# Sequence edits in a minibinder against Saccostrea complement C1q tumor necrosis factor-related protein 6-like

The target was complement C1q tumor necrosis factor-related protein 6-like, from Saccostrea.

Target sequence: MAGPSSYMKVVIGTLIFDNVLINKGGAYNGKTGIFTAPVSGSYFFVVTIGLPTPSAAKGSNYVRIHIMKNGKISSYLFIGTEGLWVKRSENTILELSKGDRVNLYMRTIGSGFSVIAGKSKYPGATYHSHFSGFLIN

Starting binder sequence: SEAEIERVRQKMLRIMRQIAAHHGPYMTEHELDRTFSNLIAAVAYLAGRRGLDEARVKAIGEATKREVLREWRAQQ

Here is the predicted structure of the unmutated complex.
Amino acid sequence: MAGPSSYMKVVIGTLIFDNVLINKGGAYNGKTGIFTAPVSGSYFFVVTIGLPTPSAAKGSNYVRIHIMKNGKISSYLFIGTEGLWVKRSENTILELSKGDRVNLYMRTIGSGFSVIAGKSKYPGATYHSHFSGFLIN
Amino acid sequence: SEAEIERVRQKMLRIMRQIAAHHGPYMTEHELDRTFSNLIAAVAYLAGRRGLDEARVKAIGEATKREVLREWRAQQ
């Protein structure tokens, strides 16, 4: 389980959640943003993405984030808003072999978005965005 | 076996509590309920493939979901 320690600039590419909260088997690398399956099995992934209020309510106000398995699309989040903070969560099940890689990939960035929400500034709060993977078999 | 059923129950409880704690503050109750239902369906299917009673695992998962949602509501 990992999330960004601060608000992170949106760019096309792998999302890197640098703060690793729970990392059984060392599966998630907070420097690369890559989850590597430590054993073969069925994995349940949960992704939550927080997007702060867009800087302008013009054009396309959405992002598309792909959930990648070994460089190929397995699932995705599509997140759009007309003006306020938006949050979306998705979950998916992936059958993985030991050594298979999973990452979040920012594919499309609408013109109104500049950051993904990171750690909340409020005391006792958690991160606004999280990536979690659980072995379920 | 009863030991295997208990291991499955504990696994679902642990996973649901972690999801509720870290993702739940940013979900609606409907989103969290759906996430847990998807988890239950997957776990029960895999348990059935191993010879466990799929319907029983689903029932245990539903009870676990009710417990975790109750805990989560109290913290909102």

All structures and binding effects described here were computed and should not be taken as experimental results.

## 1. I15L/Q18I/N38T

The I15L/Q18I/N38T mutant was predicted to be far less able to bind than the starting design, which remained the template (the best design so far). In helix 1, binder positions 15 and 18 still lay against target Phe134. In helix 2, Thr38 touched target Phe44 but lacked the hydrogen bond Asn38 had made to target Asn91, and the unedited Val43 lost contact with target Ile136. The missing bond may have contributed.

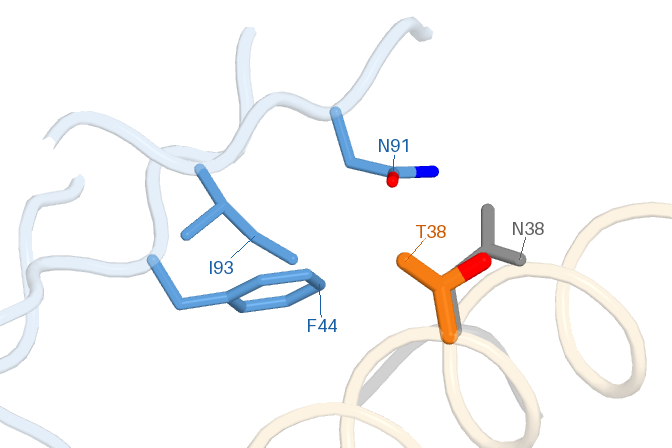
N38T near target Phe44, Asn91 and Ile93, with the old side chain gray, the new one orange and target residues blue. Dashes in these pictures mark polar contacts in a single prediction; only those that persist from model to model count as bonds in the text.

## 2. I15L/H22A

The I15L/H22A mutant showed greatly reduced predicted binding. Leu15 reached target Ile136 as well as Phe134. Ala22, in helix 1, still touched target Met1 but lost both the packing and the backbone hydrogen bond that His22 had made with target His130. Several contacts shifted elsewhere, so removing the ring may have altered how the binder sat.

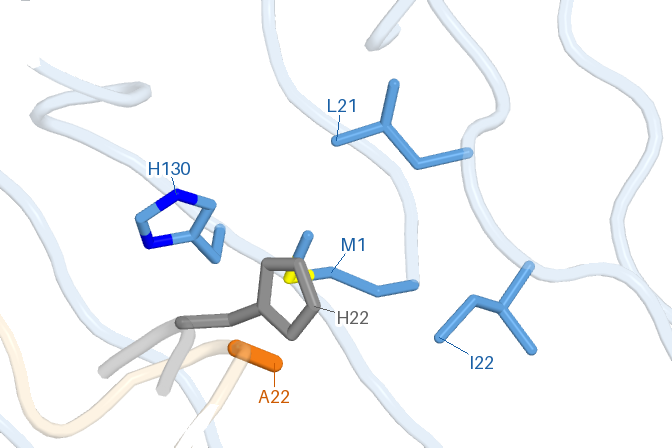
H22A near target Met1, Leu21, Ile22 and His130.

## 3. H22R/A42I

Predicted binding after H22R/A42I was worse than that of the template. Arg22 kept the contact with target Met1 and the backbone hydrogen bond to His130, but no longer packed against the latter. In helix 2, Ile42 touched target Ile136 in addition to Ile93, while binder Leu46 lost target Ser42. The extra hydrophobic contact may not have offset the loss of packing against target His130.

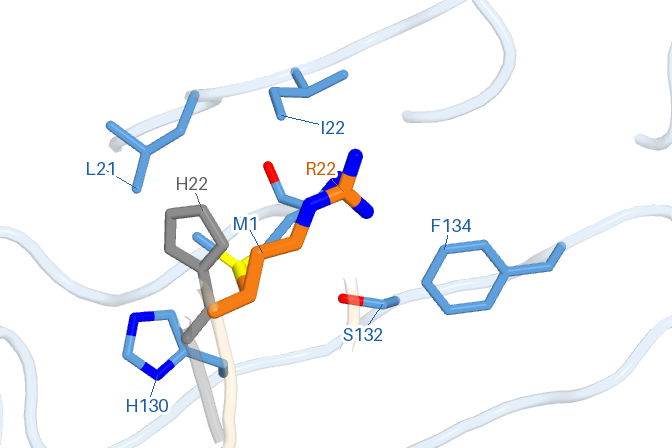
H22R near target Met1, His130, Ser132 and Phe134.

## 4. Y26Q/N38H/A42K

The Y26Q/N38H/A42K mutant was expected to be better able to bind and became the template. In the loop between the helices, Gln26 gave up the tyrosine's packing against target Tyr127 and its bond to the Thr126 backbone, but gained a hydrogen bond to target Lys87. His38 preserved the contact with target Phe44 and the hydrogen bond to Asn91.

Lys42 lay against target Ile93 and Ile136 and formed a salt bridge with Glu95. Lysine plausibly suited this site because its hydrocarbon stem can cover nonpolar residues while its amine reaches an acid, although no edit was tested alone.

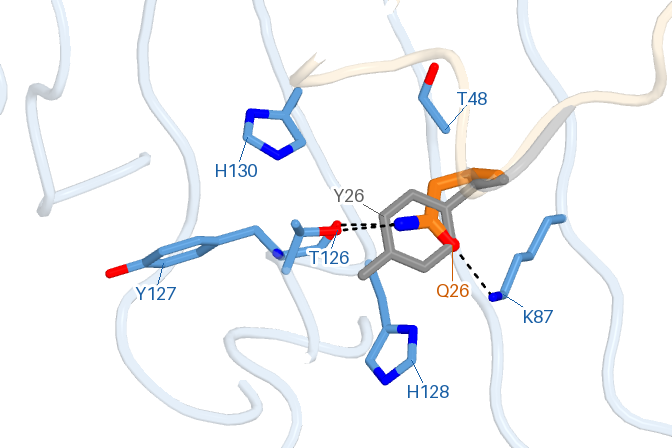
Y26Q near target Thr48, Lys87, Thr126, Tyr127 and His128.

## 5. A21D/L46E/R50Y

The A21D/L46E/R50Y mutant showed much weaker predicted binding, and could not be placed reliably on the target. In the template, binder Ala21 and Arg50 had only grazed target Thr126 and Asn137, respectively, whereas Leu46 in helix 2 had rested against target Ile136 and Asn137. Glutamate there may have put a charge against a nonpolar side chain and near the acidic target Glu95.

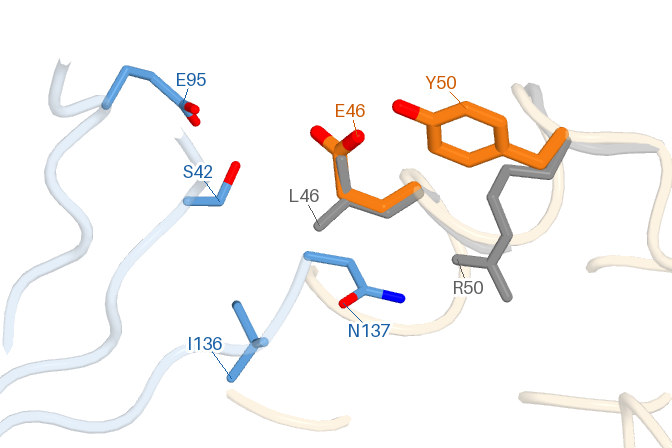
L46E/R50Y overlaid on the template's pose, near target Ser42, Glu95, Ile136 and Asn137.

## 6. I19R/T35H/K42R

Predicted binding after I19R/T35H/K42R was far below that of the template, and the binder's position was uncertain. Ile19 in helix 1 had contacted target Phe44, Val46 and Phe134, a hydrophobic patch likely to accommodate arginine poorly. The other edits replaced Thr35 in helix 2, which had hydrogen-bonded to target Asn91, and Lys42, though Arg42 conserved the positive charge.

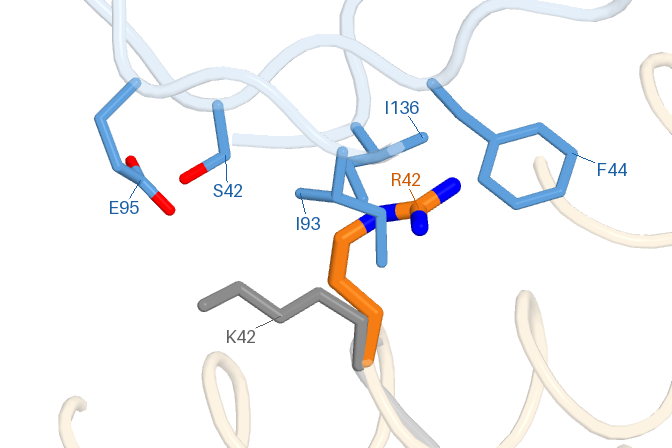
K42R overlaid on the template's pose, near target Ile93, Glu95 and Ile136.

## 7. P25I/L46Q

The P25I/L46Q mutant was predicted to be much less able to bind, and no dependable complex emerged. Binder Pro25 had only brushed target Thr126, but its ring may have held the loop in shape. Gln46 put a polar amide where leucine had met target Ile136. Either change could have been responsible.

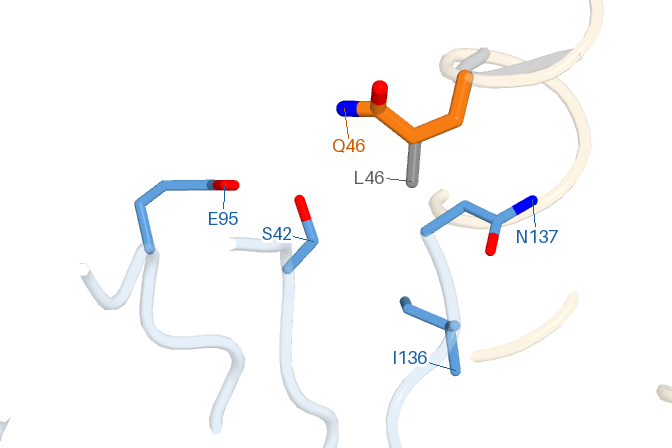
L46Q overlaid on the template's pose, near target Ser42, Glu95, Ile136 and Asn137.

## 8. I19M/Q26H/L39D

The I19M/Q26H/L39D mutant showed sharply reduced predicted binding, with its placement unresolved. Binder Ile19 and Leu39 had both leaned on target Phe44, and Gln26 had hydrogen-bonded to target Lys87, Thr126 and the Tyr127 backbone. Asp39 in helix 2 seemed the likeliest liability, since burying a carboxylate against an aromatic face is costly.

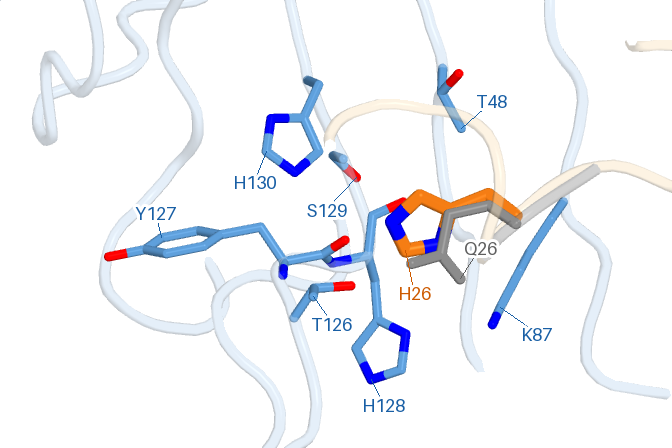
Q26H overlaid on the template's pose, near target Thr48, Lys87, Thr126, Tyr127 and His128.

## 9. T35K/H38M/L46I

Predicted binding after T35K/H38M/L46I was much worse than that of the template, and no trustworthy binding mode was found. Binder Thr35 and His38 had each touched target Phe44 and hydrogen-bonded to Asn91. A long lysine and a nonpolar methionine were unlikely to reproduce those bonds. Ile46 stayed hydrophobic but changed the side-chain shape facing target Ile136.

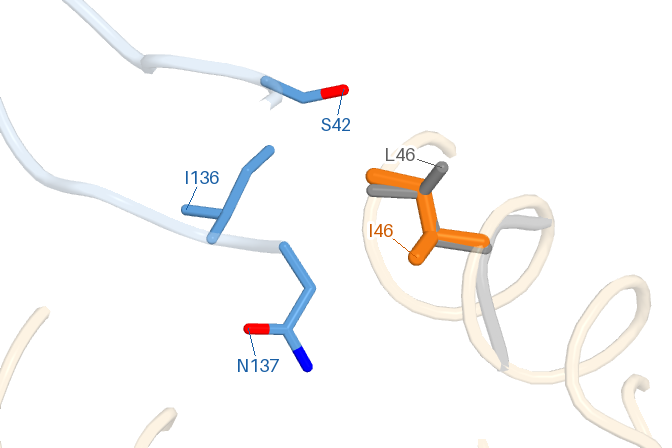
L46I overlaid on the template's pose, near target Ser42, Ile136 and Asn137.

## 10. I15M/H23R/L39M

The I15M/H23R/L39M mutant was expected to be far less able to bind, and its orientation remained in doubt. His23 in helix 1 had nestled among target Val46, Val47, His130 and Ser132, with hydrogen bonds to Thr48 and Ser132. A longer, charged arginine probably fitted this site badly. The flexible methionines also replaced branched residues that had covered target Phe134 and Phe44.

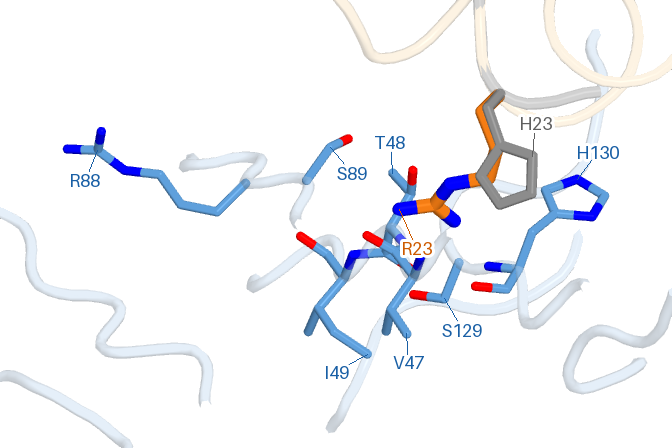
H23R overlaid on the template's pose, near target Val47, Thr48, Ser89 and His130.

## 11. I15L/H23F

The I15L/H23F mutant showed a large fall in predicted binding and gave no credible complex. Phe23 retained an aromatic ring but lacked the nitrogens that had bonded to target Thr48 and Ser132, suggesting that a ring alone was insufficient. However, I15L, opposite target Phe134, had also been present in two earlier, much poorer mutants and may have shared the cost.

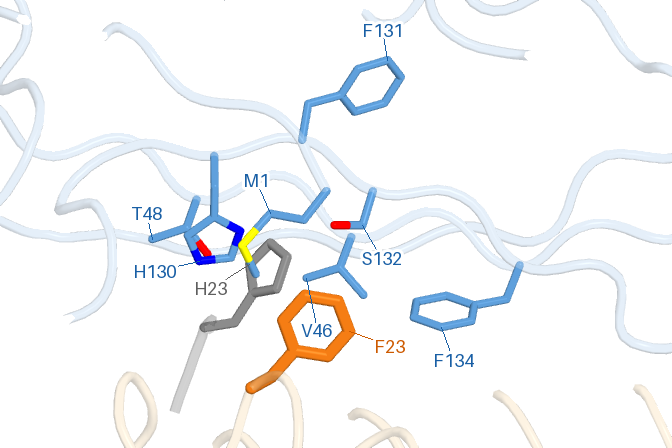
H23F near target Val46, Thr48, His130 and Ser132.

## 12. Q26L/V43I

Predicted binding after Q26L/V43I was better than that of the template, and this mutant became the new template. Leu26 lost the glutamine's hydrogen bonds and its contact with target Lys87, but packed against target Thr48, Tyr127 and His128. The neighboring Pro25 settled against target Thr126. In helix 2, the slightly larger Ile43 kept the contact with target Ile136. Closer nonpolar packing at either site may have outweighed the lost bonds.

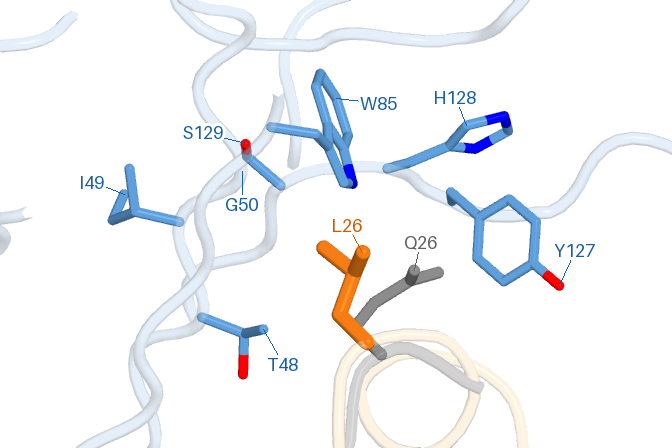
Q26L near target Thr48, Tyr127 and His128.

## 13. H23L/M27L/R50L

The H23L/M27L/R50L mutant was predicted to be far less able to bind, and it adopted a different pose. Leu23 lay against target Ser132 and Phe134, without the histidine's hydrogen bonds. Loop residue 27 moved from target Ser89 to Met1, and Leu50 made no lasting contact. The shift was consistent with His23 helping to fix the binder's position.

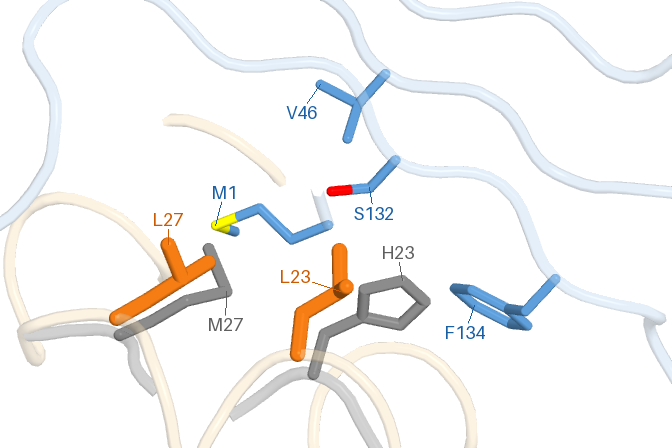
H23L/M27L with the old binder overlaid on the new pose, near target Met1, Val46, Ser132 and Phe134.

## 14. H23L/K42M

The H23L/K42M mutant showed severely reduced predicted binding, with no well-defined placement. Leu23 could not hydrogen-bond to target Thr48 or Ser132, and Met42 could not form the salt bridge with target Glu95. Nonpolar bulk apparently did not compensate for losing these polar interactions together.

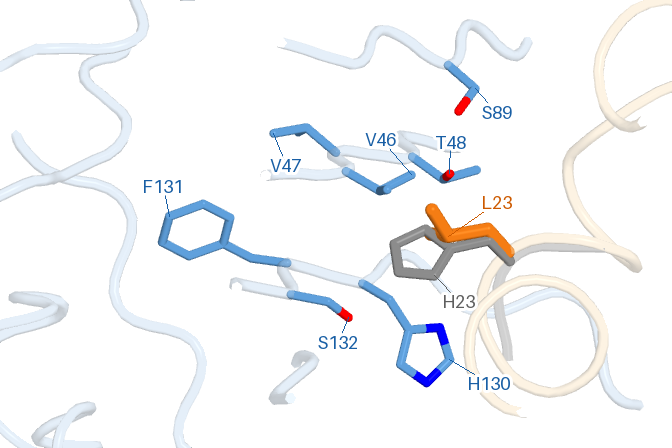
H23L overlaid on the template's pose, near target Val46, Thr48, His130 and Ser132.

## 15. I15A/H22M/E31D

Predicted binding after I15A/H22M/E31D was far poorer than that of the template, and the complex could not be modelled with confidence. Ala15 removed most of the side chain that had met target Phe134, and Met22 replaced the ring lying against target Met1 and His130. Binder Glu31 in helix 2 had made no persistent contact, so the helix 1 edits were the likelier causes.

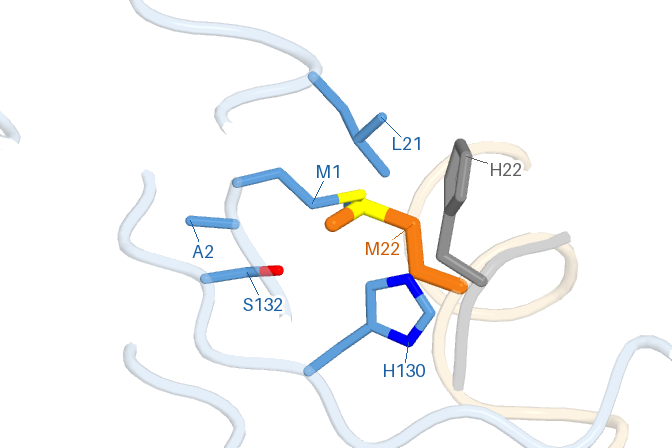
H22M overlaid on the template's pose, near target Met1, Leu21 and His130.

## 16. L26V/T28A/L46Y

The L26V/T28A/L46Y mutant was expected to be much less able to bind. The shorter Val26 touched target Thr48 and Lys87 but no longer reached Tyr127 or His128, and binder Pro25 lost target Thr126. Loop residue 28 had no stable contact before or after.

Tyr46 kept the leucine's contacts and added hydrogen bonds to target Ser42 and Glu95. However, binder Lys42 lost its salt bridge with Glu95, and Lys11 lost its bond to the target Asn137 backbone. The tyrosine may therefore have gained interactions at the expense of existing ones.

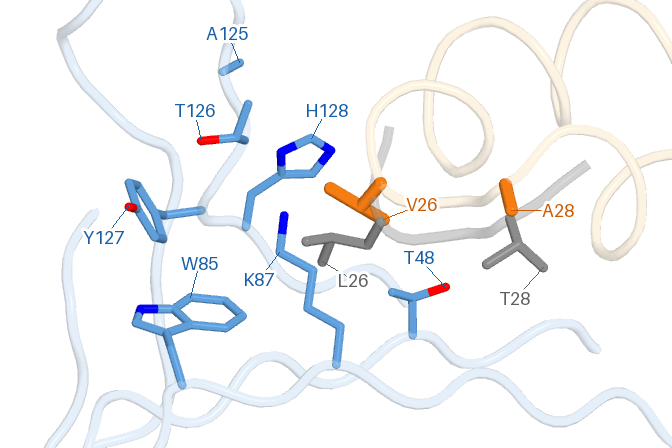
L26V/T28A near target Thr48, Lys87, Thr126, Tyr127 and His128.

## Final design and what the predictions favored

The best design was mutant 12, which differed from the start by Y26L/N38H/A42K/V43I. It was predicted to bind better than the starting design, and its interface was modelled with confidence.

Final binder sequence: SEAEIERVRQKMLRIMRQIAAHHGPLMTEHELDRTFSHLIAKIAYLAGRRGLDEARVKAIGEATKREVLREWRAQQ

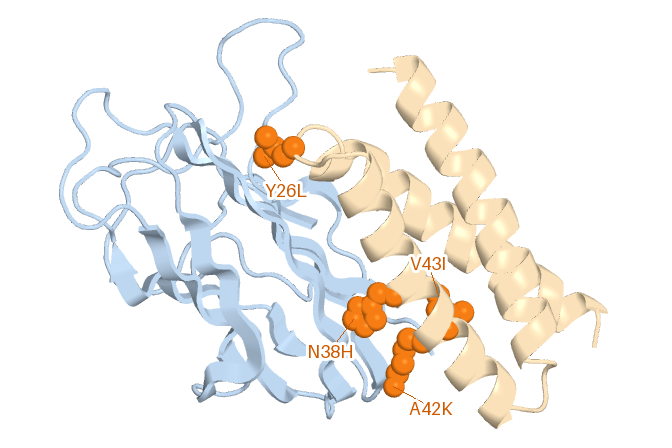
The final complex, with the target pale blue, the binder pale orange and side chains that differ from the start as orange spheres.

Because edits always came in groups, preferences at single positions remained inferences. The predictions favored branched hydrophobic residues over the target's nonpolar strand surface: binder Ile15, Ile19 and Leu39 against target Phe44, Val46 and Phe134, and binder Ile43 and Leu46 against target Ile136. In the loop, they favored Pro25 and Leu26 against target residues 126 to 128.

Around this packing, they favored specific polar side chains. Binder His23 bonded to target Thr48 and Ser132, and His22 lay against target His130. Binder Thr35 and His38 bonded to target Asn91, Lys42 paired with target Glu95, and Lys11 reached the target Asn137 backbone.

The predictions argued against placing charges on the hydrophobic patch or removing the hydrogen bonds to target Asn91. Every mutant that replaced binder Ile15, Ile19, His22, His23, Leu39 or Leu46 fared worse, even when the substitution was conservative.